# Substitutions in a minibinder against a rubrerythrin diiron-binding domain protein

An arginine stood near the middle of the target site, one helical turn from a methionine, on a surface that mixed nonpolar side chains with many charged ones. The target was a rubrerythrin diiron-binding domain-containing protein from Eubacteriales, and a 93-residue minibinder lay against it with two helices.

Target sequence: MDMKHGISITTRDRLLRAFEDSMELVRDYQCYSSEIEDDKRVFDVFKEFAEDEGTHASKLLEILKEYDAK

Starting binder sequence: NEEGLSPGGRRALRRRKKRQRKKDLQESLAEFQFARGLFVEVVASERARNAAAGDPSEIAKRLLARAQRKVVSFGATMESIRQKIAALERALA

All structures and changes in binding described here came from computation, and none was measured. Each variant was made from and compared with the working design, the best sequence up to that point.

## Tryptophan in place of Leu63 and tyrosine in place of Lys70

Tryptophan at 63 and tyrosine at 70, both in the binder's second helix, gave a large predicted loss. Leu63 had rested against target Asp13, Leu16 and Arg17, and Lys70 had formed a salt bridge with target Glu24. The variant could not be placed reliably on the target. The aromatic rings may have been too bulky, but their separate effects were unknown.

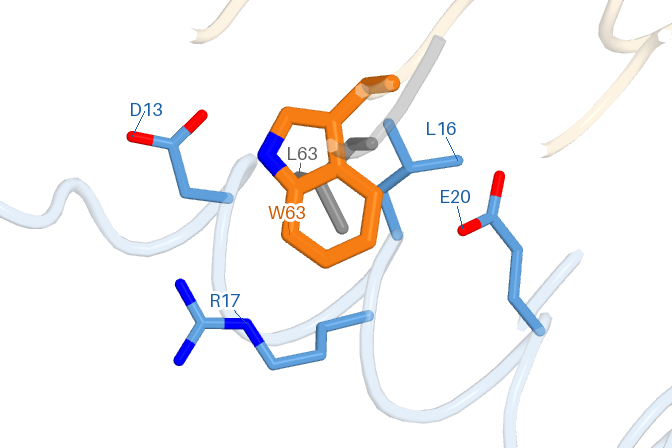
Tryptophan in place of Leu63, with the old side chain gray, the new one orange and target Asp13, Leu16, Arg17 and Glu20 blue. The close-ups each come from a single predicted structure, whose polar contacts are dashed; only those that persist from model to model count as bonds in the text.

## Arginine in place of Ala67

A large predicted loss followed the substitution of arginine for Ala67 in the second helix. Alanine had only grazed target Glu20, whereas arginine formed a salt bridge with it and reached target Leu16. However, the binder shifted, and its Ile59 and Leu63 lost contact with target Asp13. There was probably too little room for a long side chain, even one of complementary charge.

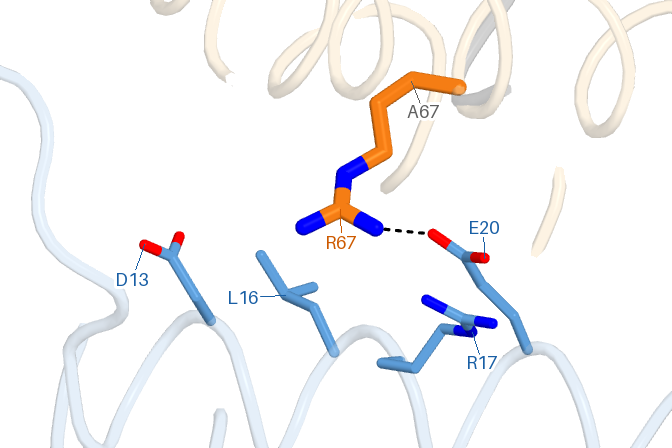
Arginine in place of Ala67 near target Asp13, Leu16, Arg17 and Glu20, with the old binder laid onto the new pose.

## Methionine in place of Ala35

Methionine at position 35 of the first helix produced a predicted loss. Ala35 had lightly touched target Met23. The methionine packed against target Phe19 and Leu61, but with the binder in a different pose, suggesting that the original fit depended on a small residue here.

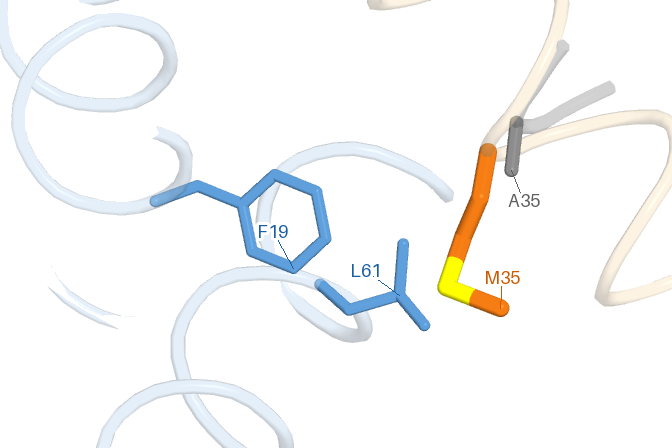
Methionine in place of Ala35 near target Phe19 and Leu61, with the old binder superimposed on the new pose.

## Histidine in place of Ser45

Exchanging Ser45 of the first helix for histidine caused a large predicted loss. Both residues made only marginal contact with target Asp68. Elsewhere, binder Arg66 came near the like charge of target Arg17, and binder Ser73 gained a hydrogen bond to target Arg27. These contacts did not account for the size of the loss.

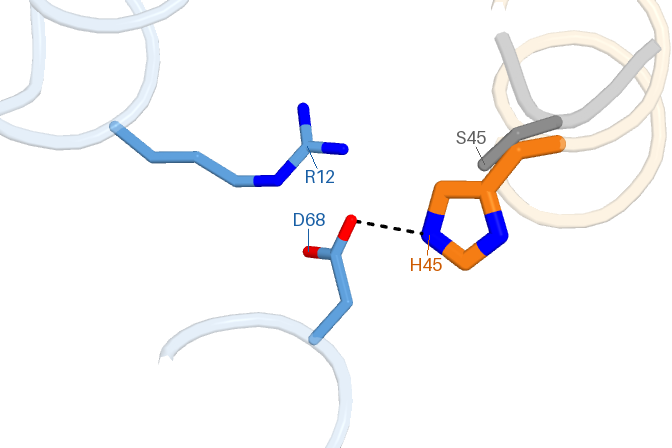
Histidine in place of Ser45, with target Arg12 and Asp68.

## Aspartate in place of Phe74

With aspartate at position 74 of the second helix, the predicted loss was large. Phe74 had packed against target Met23 and Arg27. Aspartate formed a salt bridge with that arginine, but the pose shifted and binder Thr77 lost its hydrogen bond to the same residue. A charge pair apparently could not replace a ring covering the methionine and the arginine's long side chain.

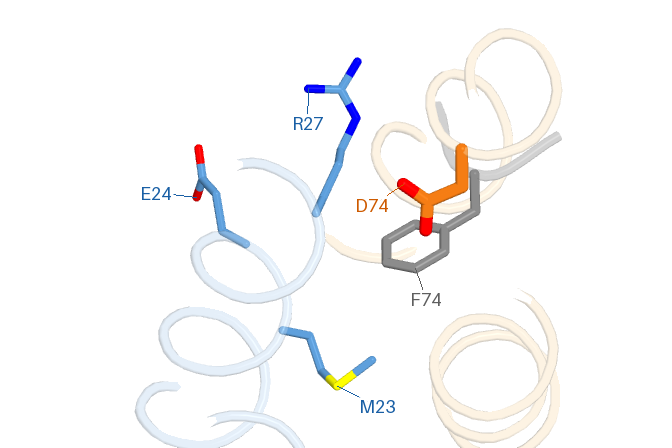
Aspartate in place of Phe74, with target Met23, Glu24 and Arg27.

## Leucine in place of Phe39

Leucine at position 39 of the first helix gave a predicted gain, and this variant replaced the start as the working design. Phenylalanine had contacted target Phe19, Glu20 and Met23, of which leucine kept only Met23. Farther along the helix, binder Arg21 and Glu27 gained salt bridges with target Glu37 and Lys47, respectively. The smaller nonpolar side chain may have let the helix settle more favorably.

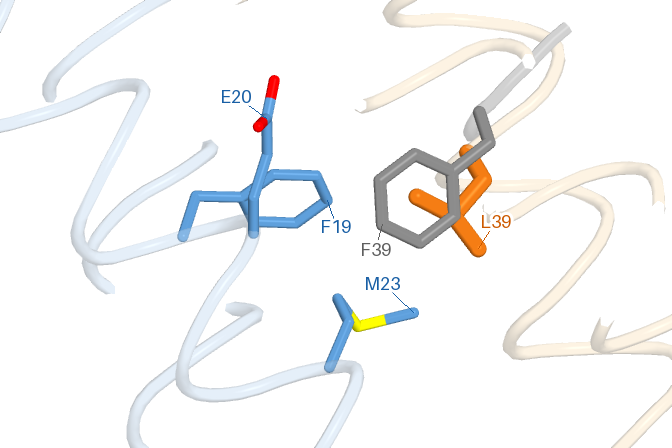
Leucine in place of Phe39, with target Phe19, Glu20 and Met23.

## Aspartate in place of Glu41

Shortening Glu41 of the first helix to aspartate left predicted binding about the same, and the substitution was not kept. Glutamate had formed a salt bridge with target Lys65, while aspartate made no lasting contact. That bridge seemed to contribute little.

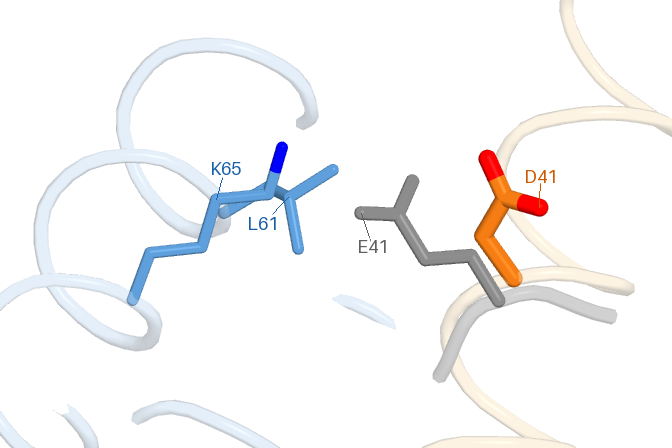
Aspartate in place of Glu41, with target Leu61 and Lys65.

## Proline in place of Leu63 and lysine in place of Arg66

Together, proline at 63 and lysine at 66 brought a large predicted loss. Leu63 had packed against target Asp13, Leu16, Arg17 and Glu20, and Arg66 had paired with target Glu20 and Asp21. Neither replacement held a steady contact, and the binder adopted a different pose. Proline lacks the backbone hydrogen that helical bonding requires and was the likelier cause, although it was not tested alone.

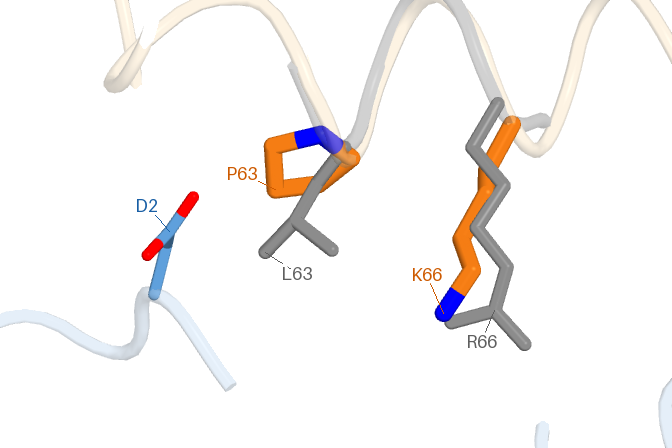
Proline in place of Leu63 and lysine in place of Arg66, with target Asp2 and the old binder laid onto the new pose.

## Threonine in place of Glu58

Threonine at position 58 of the second helix made no appreciable predicted difference and was set aside. Glutamate had brushed target Ile7, and threonine similarly brushed target Met1, consistent with a position at the fringe of the interface.

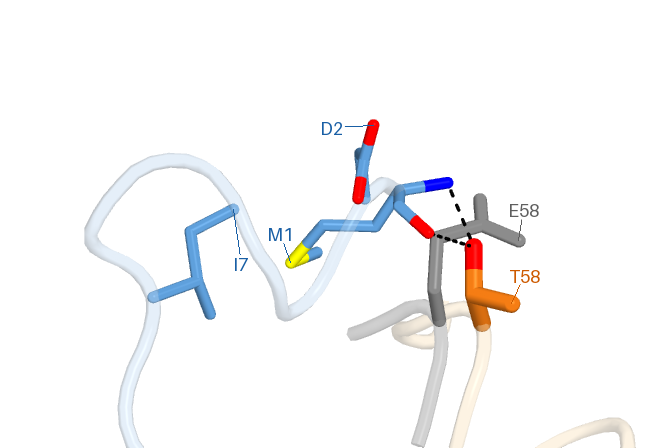
Threonine in place of Glu58, with target Met1, Asp2 and Ile7.

## Leucine in place of Lys70

A predicted gain came with leucine at position 70, which joined Leu39 in the working design. Lysine had packed against target Glu20 and formed a salt bridge with target Glu24. Leucine lay against both glutamates, whose methylene groups probably offered a useful nonpolar surface. New contacts elsewhere may also have helped, including a salt bridge from binder Asp24 to target Lys40 and packing of binder Leu39 against target Phe19.

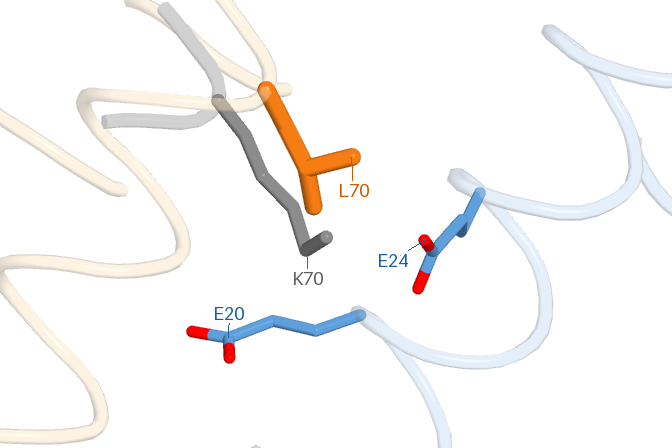
Leucine in place of Lys70, with target Glu20 and Glu24.

## Glutamate in place of Arg21

Predicted binding was essentially unchanged with glutamate at position 21 of the first helix, so arginine stayed. Arg21 had hydrogen-bonded to the backbone of target Ser34 and Ile36 and paired with target Glu37. Glutamate kept none of these contacts, and the bridge from binder Asp24 to target Lys40 also disappeared. Polar contacts at this end may have been worth little because water competes for them.

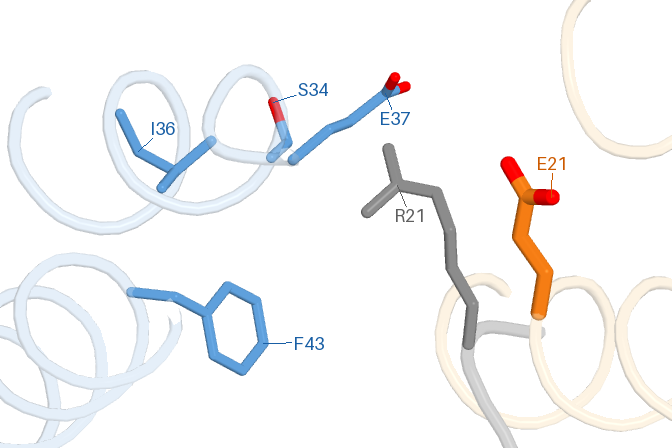
Glutamate in place of Arg21, with target Ser34, Ile36, Glu37 and Phe43.

## Methionine in place of Ser28 and aspartate in place of Glu58

Methionine at 28 with aspartate at 58 yielded neither a predicted gain nor a loss, and neither was retained. In the first helix, Ser28 had scarcely reached target Gln30 and Lys47, whereas methionine packed against both and against target Ser33, Ser34 and Phe43. Position 58 had no steady contact before or after. The contacts did not explain why the added packing brought no net benefit.

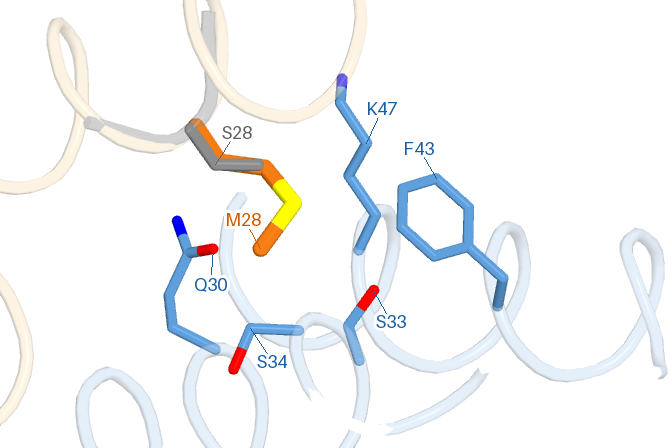
Methionine in place of Ser28, with target Gln30, Ser33, Ser34, Phe43 and Lys47.

## Phenylalanine in place of Glu31 and leucine in place of Phe32

Phenylalanine at 31 and leucine at 32, neighbors in the first helix, produced a predicted gain and were both carried forward. Glu31 had formed a salt bridge with target Lys47 but sat near the like charge of target Glu51. The new ring lay against target Val26, Ala50, Glu51 and Gly54, where the small alanine and glycine plausibly left room for it. Phe32 had contacted target Arg27 and Gln30, and leucine kept only the latter. Added packing and relief of charge repulsion could explain the gain, but no variant separated the two substitutions.

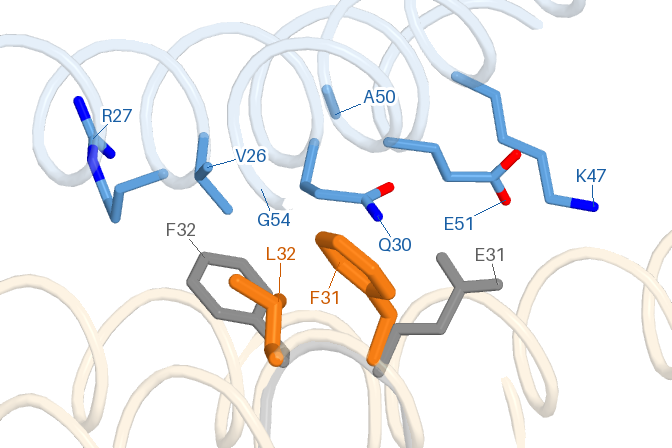
Phenylalanine in place of Glu31 and leucine in place of Phe32, with target Val26, Arg27, Gln30, Lys47, Ala50, Glu51 and Gly54.

## Glutamine in place of Asp24 and asparagine in place of Arg66

The variant with glutamine at 24 and asparagine at 66 was predicted to bind about as well as the working design and was not adopted. Glutamine, in the first helix, preserved packing against target Phe43 but lost the bridge to target Lys40. Asparagine exchanged salt bridges with target Asp21 and Glu24 for a hydrogen bond to target Glu20. Neither charge appeared essential, though packing gained elsewhere may have compensated.

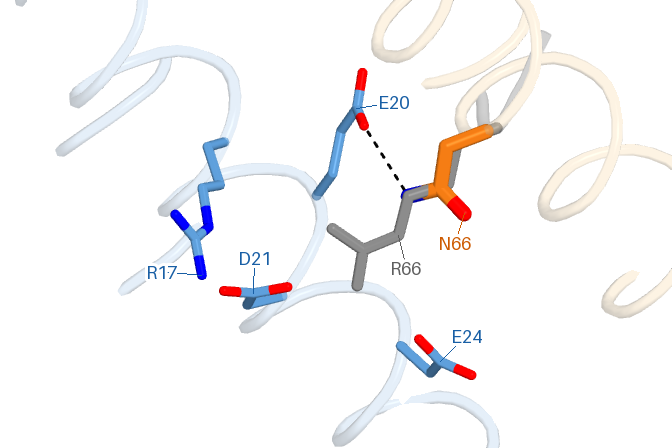
Asparagine in place of Arg66, with target Arg17, Glu20, Asp21 and Glu24.

## Aspartate in place of Ala53

Aspartate at position 53 of the first helix had no clear predicted effect and was dropped. Neither it nor alanine engaged the target consistently, so the added charge probably remained in solvent.

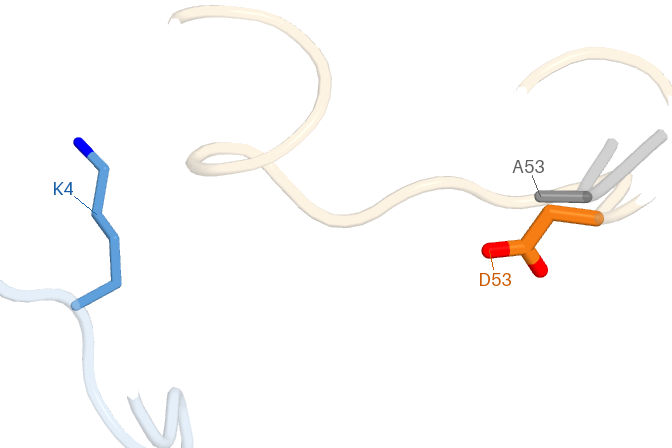
Aspartate in place of Ala53, with target Lys4.

## Lysine in place of Phe34 and tyrosine in place of Phe74

Predicted binding held level with lysine at 34 and tyrosine at 74, and the working design stood. In the first helix, Phe34 had only skimmed target Ser58, and lysine found no stable partner. Tyrosine lost contact with target Val26 but still covered target Met23 and Arg27, adding a hydrogen bond to that methionine's backbone. Set beside the aspartate variant, this suggested that the ring was what mattered at 74.

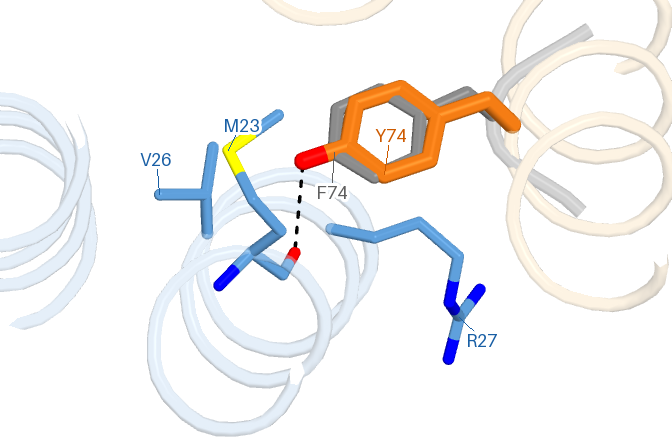
Tyrosine in place of Phe74, with target Met23, Val26 and Arg27.

## Phenylalanine in place of Glu41 and methionine in place of Arg66

Combining phenylalanine at 41 with methionine at 66 was predicted to be neutral, and the pair was not kept. Phenylalanine replaced the bridge to target Lys65 with packing against that lysine and target Leu61. Methionine touched target Glu20 without the arginine's salt bridges. Nonpolar contact may have roughly offset the lost charge pairs.

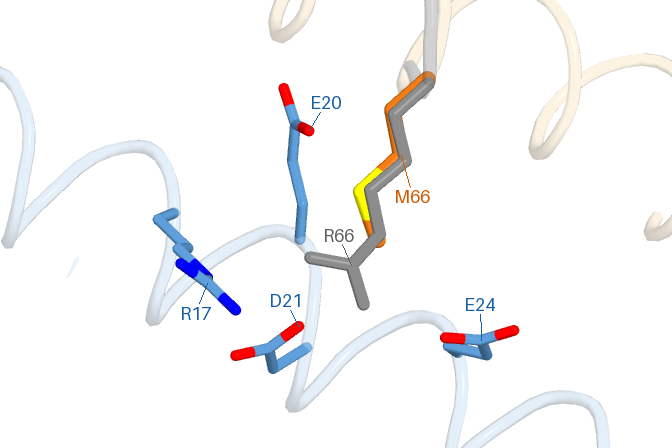
Methionine in place of Arg66, with target Arg17, Glu20, Asp21 and Glu24.

## Alanine in place of Val72

Trimming Val72 to alanine left predicted binding much as it was, and valine was retained. Neither side chain made steady contact with the target, suggesting that this second-helix position lay outside the binding face.

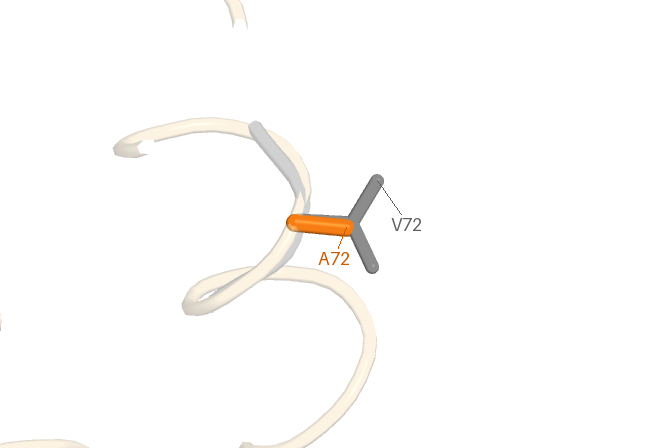
Alanine in place of Val72, with no target residue near enough to be drawn.

## Glutamine in place of Leu38 and phenylalanine in place of Arg66

No appreciable predicted change resulted from glutamine at 38 with phenylalanine at 66, and neither was carried forward. Glutamine, in the first helix, rested against target Leu61 as leucine had. Phenylalanine gave up the arginine's salt bridges and lay across target Glu20 and Glu24, again suggesting that this acidic patch did not require a positive partner.

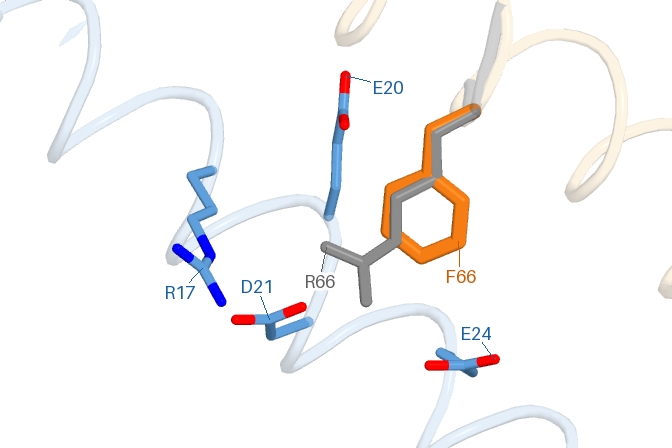
Phenylalanine in place of Arg66, with target Arg17, Glu20, Asp21 and Glu24.

## The final design and the target's preferences

The best design carried phenylalanine in place of Glu31 and leucine in place of each of Phe32, Phe39 and Lys70. Together these gave a large predicted gain over the start, with a confidently modelled interface.

Final binder sequence: NEEGLSPGGRRALRRRKKRQRKKDLQESLAFLQFARGLLVEVVASERARNAAAGDPSEIAKRLLARAQRLVVSFGATMESIRQKIAALERALA

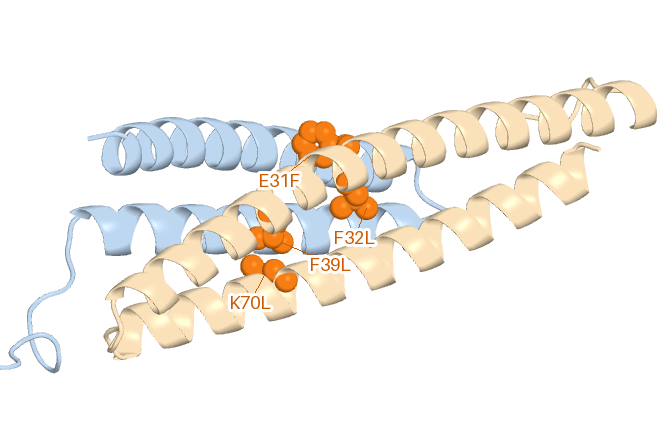
The whole final complex, with the target pale blue, the binder pale orange and side chains that differ from the start as orange spheres.

The predictions favored nonpolar side chains sized to the available space. On the binder's first helix, this meant leucine at 39 against target Met23, and the pairing of phenylalanine at 31, over target Val26, Ala50, Glu51 and Gly54, with leucine at 32 against target Gln30. On the second helix, it meant an aromatic ring at 74 over target Met23 and Arg27, leucine at 70 across target Glu20 and Glu24, and probably leucine at 63 against target Leu16 and Arg17.

Salt bridges from binder positions 21, 24, 41 and 66 appeared replaceable, although 24 and 66 were changed only in paired substitutions. Positions 53, 58 and 72 tolerated the residues tried. The predictions argued against long side chains in place of the binder's Ala35 and Ala67, histidine at 45, aspartate at 74, and the combinations that put tryptophan or proline at 63. Even on this highly charged target, they favored well-fitted packing over additional charge pairs.